Substitutions in a minibinder against bacterial Endonuclease III

The target is bacterial Endonuclease III: MPSGLPKKSAAKTGPQSKQTKKPAPAWTAAKISAILDRLEKAYPTAHLELDFTSPLELLIATIMAAQCTDKLVNEVTAKLFKKYRWPEDYAGVPPEELEQDIRPVTFFQNKARLIQKCCRQLIDKHGGNVPANLDALVDLPGVGRKTANVVLAHAFGQQTVAVDTHVKRLSTERLSFSPQADPDKIEMDLRHLLPPQRYSRGTILLQWHGRYTCQARRPQCSKCVIADFCPYEKKTI

The starting binder is: LAGMTSPALQRELRRIYRDMLDRVRRTGETDSYYRALYLYRKVIDNGTPSDAAFARALMARSYRAVAAIRAQ

Every structure and every effect on binding described here is a computational prediction, not a measurement.

1. How does the starting binder respond to Arg35 to His and Lys42 to Ala in helix 2, with Tyr63 to Phe in helix 3? Prediction: It ranks far lower, and the starting design remains the current lead. The original Arg35 rests against target Pro94, Lys42 forms a salt bridge with target Asp89, and Tyr63 only grazes target Ile123. The variant cannot be placed reliably on the target. Losing the salt bridge is a plausible cause, but the three effects cannot be separated.

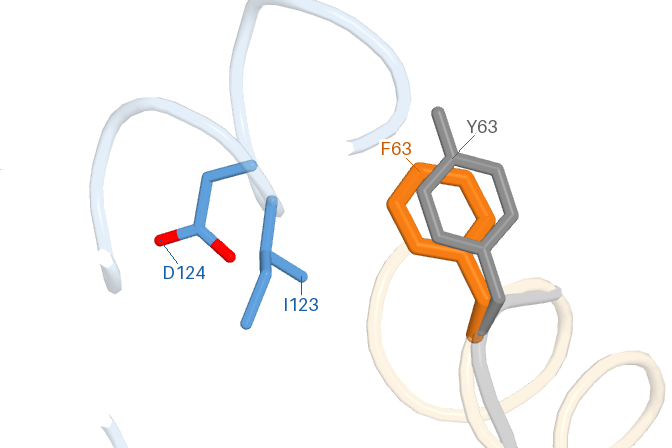
Tyr63 to Phe is overlaid on the earlier pose near target Ile123 and Asp124, with the old side chain gray, the new one orange and target residues blue. The close-ups each come from a single predicted structure, whose polar contacts are dashed; only those that persist from model to model count as bonds in the text.

2. What does Arg41 to Trp, in helix 2, do on its own? Prediction: Predicted affinity decreases sharply. Binder Arg41 lies against target Trp86 and Glu88 and pairs its positive charge with the glutamate. With tryptophan, no dependable binding arrangement emerges. The rigid, neutral ring cannot form that salt bridge and may fit poorly where a flexible chain sat.

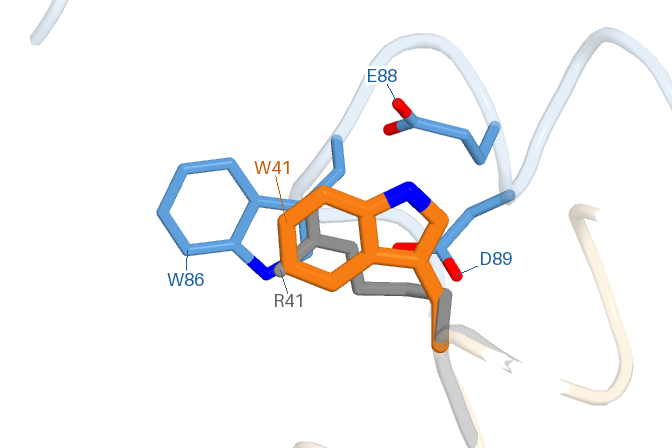
Arg41 to Trp is overlaid on the earlier pose beside target Trp86, Glu88 and Asp89.

3. What happens when helix 2 takes both Tyr34 to Arg and Arg41 to Leu? Prediction: This is a much poorer predicted binder, of uncertain placement. In the current lead, Tyr34 sits against target Ala91, Arg120 and Asp124 and hydrogen-bonds to the aspartate. An arginine there may be repelled by target Arg120, while leucine at binder position 41 has no charge to offer target Glu88. Either could account for the loss.

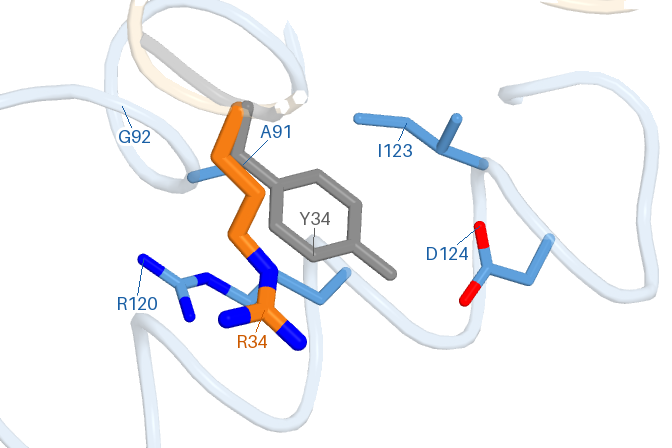
Tyr34 to Arg is set on the earlier pose among target Ala91, Gly92, Arg120, Ile123 and Asp124.

4. How does a variant with Arg41 to Gln and Lys42 to Asn in helix 2, plus Arg70 to Lys in helix 3, compare? Prediction: By the model, it is far less likely to bind. The original residues form salt bridges with target Glu88, Asp89 and Asp124, respectively, whereas the variant finds no convincing position. Lysine preserves the charge at position 70, so suspicion falls on the neutral amides facing an acidic patch, though neither is tested alone.

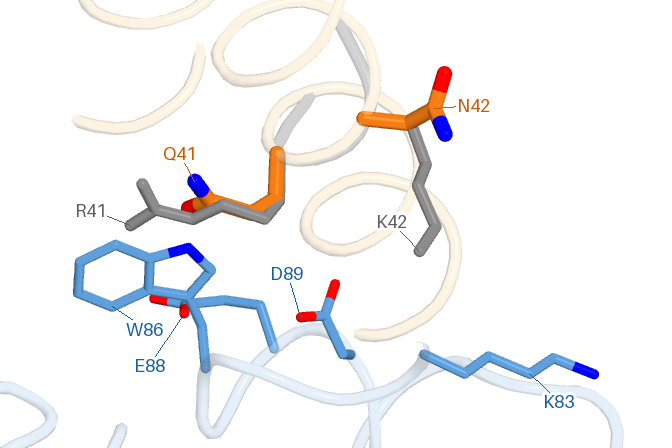
Arg41 to Gln and Lys42 to Asn appear on the earlier pose with target Lys83, Trp86, Glu88 and Asp89.

5. What is the effect of Gln10 to Lys in helix 1? Prediction: Predicted affinity increases, and this variant becomes the current lead. Neither side chain makes lasting contact with the target, so the contacts do not explain the gain. Added positive charge might suit the acidic residues of the site from a distance.

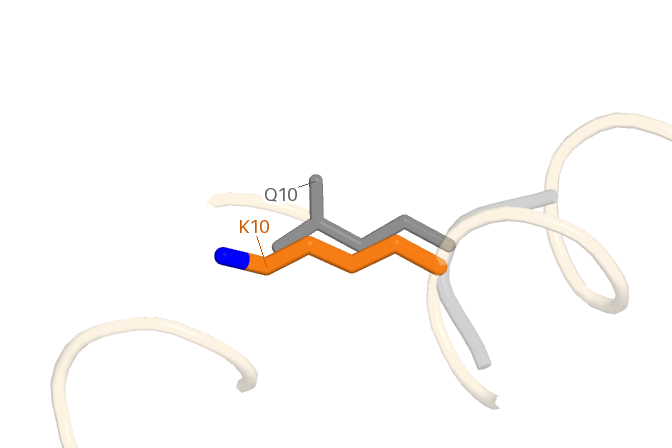
Gln10 to Lys is shown, with no target residue near enough to draw.

6. Where does Phe54 to Ala, in helix 3, rank against the current lead? Prediction: It ranks far lower. Neither residue consistently touches the target, and the loss comes despite a new hydrogen bond from binder Lys42 to the backbone of target Lys83. The cause may lie within the binder, where the large phenyl ring could help hold the helices together.

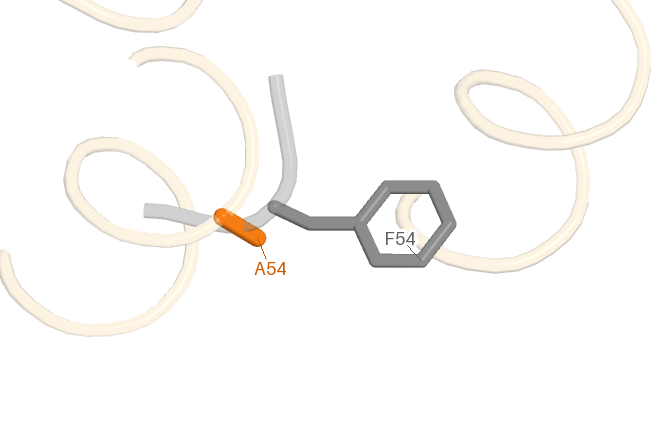
Phe54 to Ala is shown, with no target residue in drawing range.

7. What follows from Met20 to Glu in helix 1? Prediction: Predicted affinity is essentially unchanged, and the current lead keeps Met20. The position has no persistent target partner before or after, which may be why exchanging a hydrophobic side chain for an acidic one matters so little.

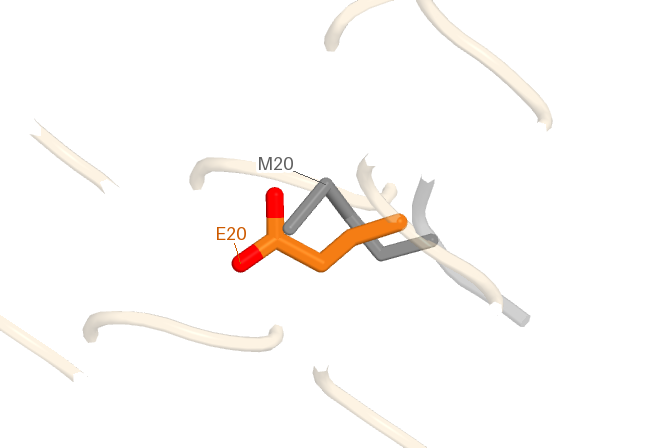
Met20 to Glu is seen close up, with no target residue nearby to draw.

8. How does the binder fare with Tyr34 to Lys alone, in helix 2? Prediction: It becomes a far poorer predicted binder. The tyrosine supplies a broad surface against target Ala91, Arg120 and Asp124, along with its hydrogen bond, and the lysine variant has no trustworthy placement. Lysine could in principle pair with target Asp124, but a slender charged chain seems unable to stand in for the ring.

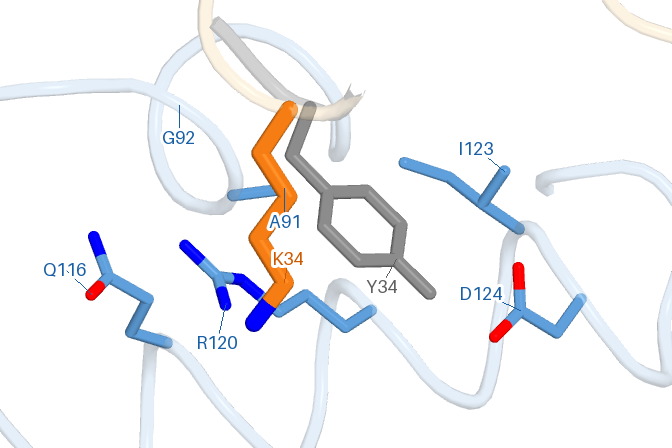
Tyr34 to Lys is overlaid on the earlier pose near target Ala91, Gln116, Arg120 and Asp124.

9. What if the substitution is Tyr38 to Asp, one turn further along helix 2? Prediction: Predicted affinity is much lower. Binder Tyr38 covers target Asp89, Gly92 and Val93, and with aspartate the model cannot settle on a complex. Glycine leaves backbone exposed for a flat ring to lie on. The short aspartate probably forfeits that packing while bringing negative charge close to target Glu88 and Asp89.

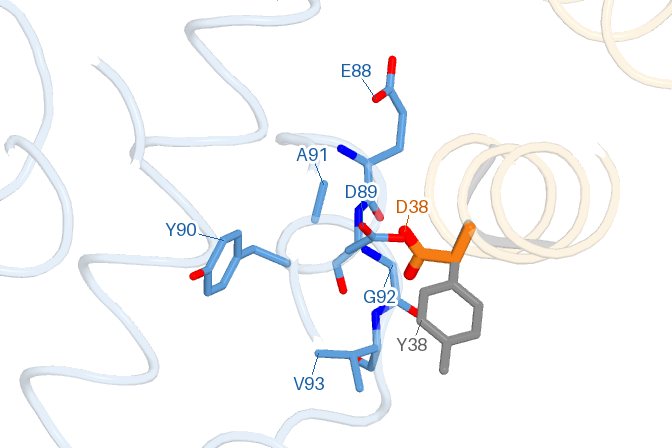
Tyr38 to Asp is set on the earlier pose beside the target stretch from Glu88 to Val93.

10. What comes of Asp22 to Arg in helix 1 together with Glu29 to Asp in the following loop? Prediction: The variant ranks higher and becomes the current lead, retaining Lys10. Neither position engages the target steadily in either design, leaving the gain unexplained by contacts. A more positive net charge or a better-set loop could contribute, but neither substitution can be credited alone.

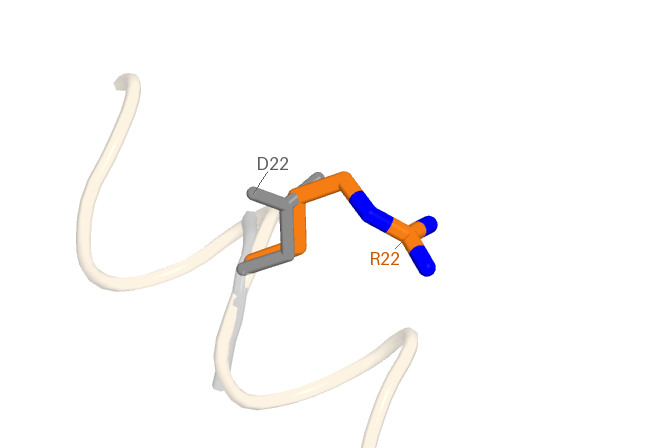
Asp22 to Arg is shown, with the target too distant to draw.

11. How do Arg35 to Gln and Arg41 to Ile, both in helix 2, affect the design? Prediction: The model makes it far less likely to bind. In the current lead, Arg35 touches target Pro94 and hydrogen-bonds to the backbone of target Gly92, while Arg41 pairs with target Glu88. The variant docks differently, with Gln35 lacking a regular partner and Ile41 meeting target Met188 and Arg191. Removing both arginines probably leaves too little to hold the original arrangement.

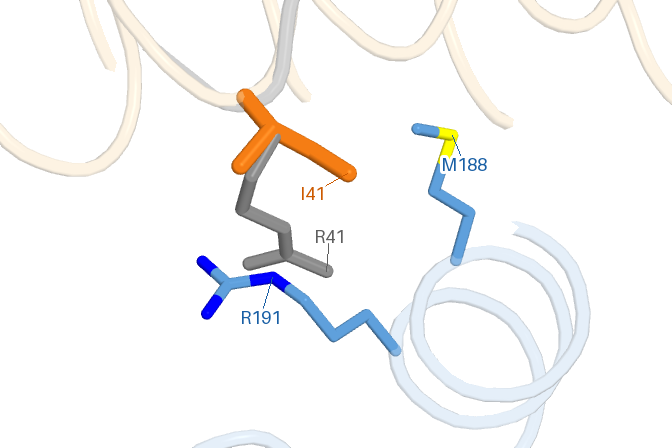
Arg41 to Ile is shown by target Met188 and Arg191, with the old binder superimposed on the new pose.

12. What results from pairing Tyr34 to Met with Tyr38 to Pro in helix 2? Prediction: Predicted affinity decreases greatly. The tyrosines' contacts around target Gly92 and Arg120 give way to a different arrangement, in which binder Met34 leans on target Arg85 and binder Pro38 has no stable contact. Both rings are gone, and proline, lacking a backbone amide hydrogen, may also distort the helix.

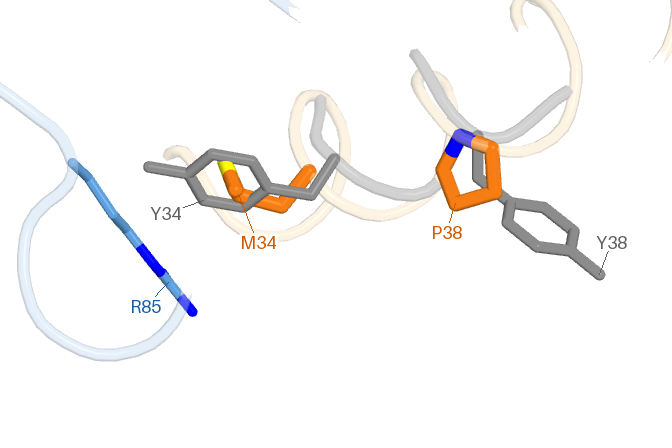
Tyr34 to Met and Tyr38 to Pro are shown with target Arg85, the old binder superimposed on the new pose.

13. Where does a variant rank with Arg22 to Ser in helix 1, and Tyr40 to Leu and Asp45 to Phe in helix 2? Prediction: It ranks far below the current lead. Binder Asp45 hydrogen-bonds to target Trp86, although it sits near the like-charged target Asp89. Phe45 instead presses against target Arg85 and Trp86. Elsewhere, binder Tyr34 gains contact with target Ile123, and binder Arg41 loses its packing against target Glu88. Positions 22 and 40 have no steady partners on the target either way. The new hydrophobic contacts may not repay what is lost, or the other substitutions may affect the binder's charge or fold.

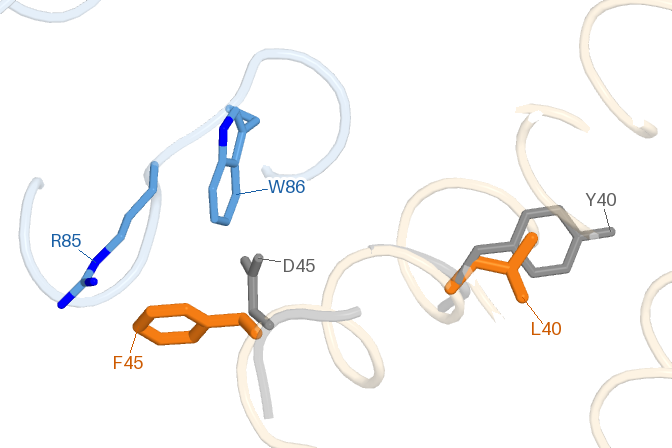
Asp45 to Phe and Tyr40 to Leu are shown with target Arg85 and Trp86.

14. What is expected of Tyr34 to Ala, Arg35 to Leu and Tyr38 to Phe, all in helix 2? Prediction: They make a much poorer predicted binder, with no well-defined complex. Alanine removes the ring that lies on target Ala91, Arg120 and Asp124, and leucine's side chain cannot hydrogen-bond to target Gly92. Phenylalanine keeps a ring at position 38 and looks the mildest change, but its own effect is unknown.

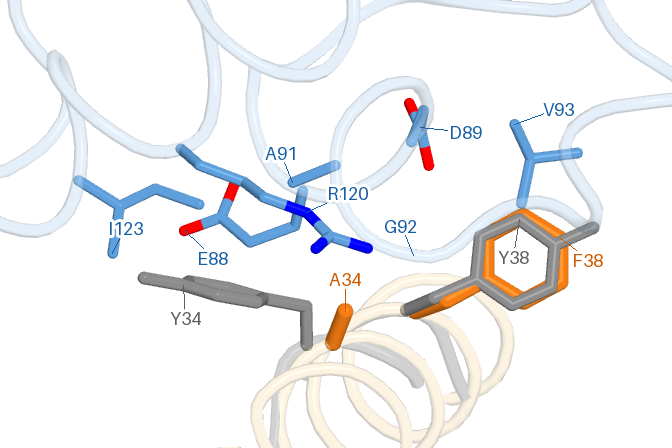
Tyr34 to Ala and Tyr38 to Phe appear on the earlier pose near target Asp89, Ala91, Gly92, Val93 and Arg120.

15. How does the design respond to Arg23 to Glu, Tyr40 to Phe and Tyr63 to Lys, in helices 1, 2 and 3 respectively? Prediction: It is a better predicted binder, and all three substitutions pass into the current lead. Binder Tyr63, which by this stage hydrogen-bonds to target Glu88, gives way to a lysine that forms a salt bridge with it. Positions 23 and 40 make no sustained target contact before or after. The charge pair is the most direct explanation, although no variant isolates it.

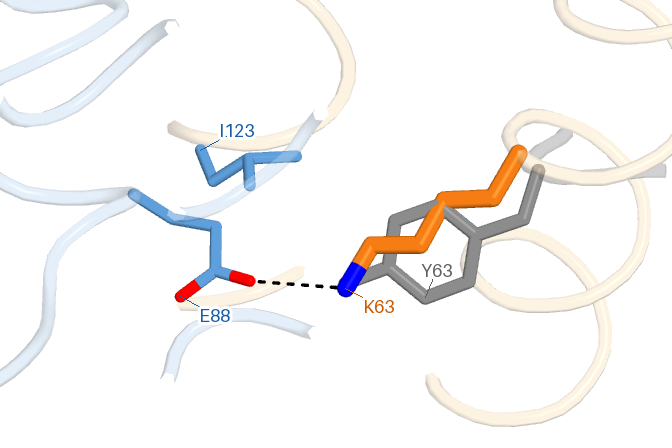
Tyr63 to Lys is shown with target Glu88 and Ile123.

16. What does Tyr34 to Asp, in helix 2, do to the current lead? Prediction: Its predicted affinity is far lower, and its position on the target becomes uncertain. Aspartate might seem a partner for target Arg120, but it is probably too short to replace the tyrosine's packing. It may also repel target Asp124, to which the tyrosine hydrogen-bonds. Since lysine also ranks far lower here, the ring's shape appears to matter more than either charge.

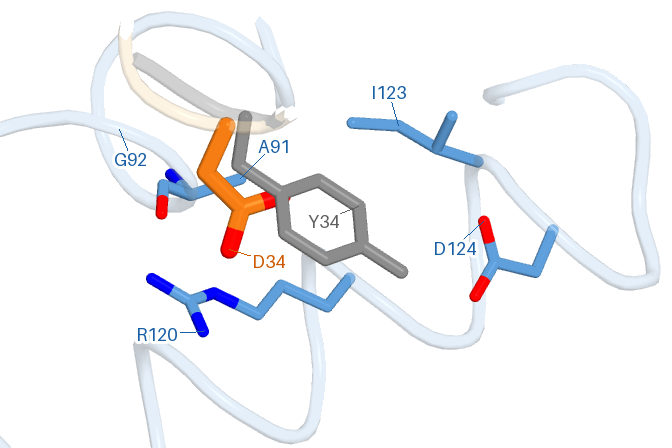
Tyr34 to Asp is overlaid on the earlier pose among target Ala91, Gly92, Arg120, Ile123 and Asp124.

17. What happens with Asp31 to Glu, Tyr34 to Glu and Arg41 to Trp together in helix 2? Prediction: By the model, this variant is far less likely to bind, and the current lead stands. Binder Asp31 forms a salt bridge with target Arg120, and glutamate keeps the necessary charge, but there is no reliable complex in which to check the pairing. Trp41 causes a large drop by itself in variant 2, and losing the Tyr34 ring probably adds to the damage.

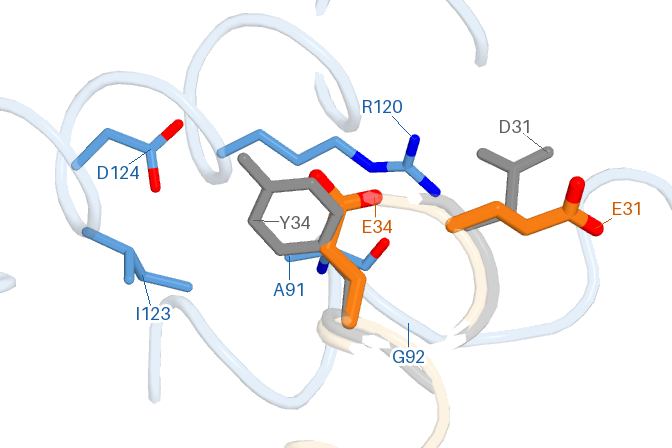
Tyr34 to Glu and Asp31 to Glu are set on the earlier pose near target Ala91, Gly92, Arg120, Ile123 and Asp124.

The best design overall is variant 15, which ranks far higher than the start and has a confidently predicted interface. It carries Gln10 to Lys, Asp22 to Arg, Arg23 to Glu, Glu29 to Asp, Tyr40 to Phe and Tyr63 to Lys.

Its sequence is: LAGMTSPALKRELRRIYRDMLREVRRTGDTDSYYRALYLFRKVIDNGTPSDAAFARALMARSKRAVAAIRAQ

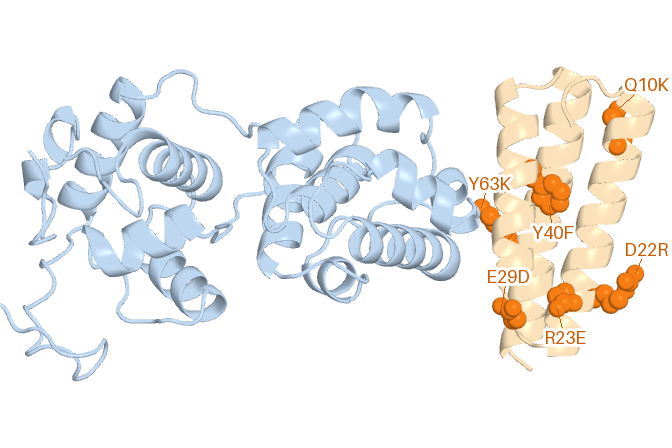
The whole final complex is shown with the target pale blue, the binder pale orange and the side chains that differ from the start as orange spheres.

Against this target, the predictions favor a binder whose helix 2 presents two tyrosines and an arginine. Tyr34 lies on target Ala91, Arg120 and Asp124 and hydrogen-bonds to the last. Tyr38 covers target Asp89, Gly92 and Val93, and Arg41 runs alongside target Trp86 to pair with target Glu88. These positions have the firmest evidence at the interface, since a single substitution at each greatly lowers predicted affinity.

Around them, the favored design matches the target's charges: binder Lys42, Lys63 and Arg70 meet target Asp89, Glu88 and Asp124, respectively, and binder Asp31 meets target Arg120. Binder Arg35 and Asp45 add hydrogen bonds to the target's Gly92 backbone and Trp86, while binder Leu37 and Met59 supply nonpolar packing. These roles rest on the modelled structure and, at most, on combined substitutions.

The predictions argue against exchanging either central tyrosine for a charged or small residue, removing the positive charge at binder position 41, or trimming binder Phe54 to alanine, as its ring may support the fold. They favor keeping the contact face of helix 2 intact and making changes at its edge or away from the interface.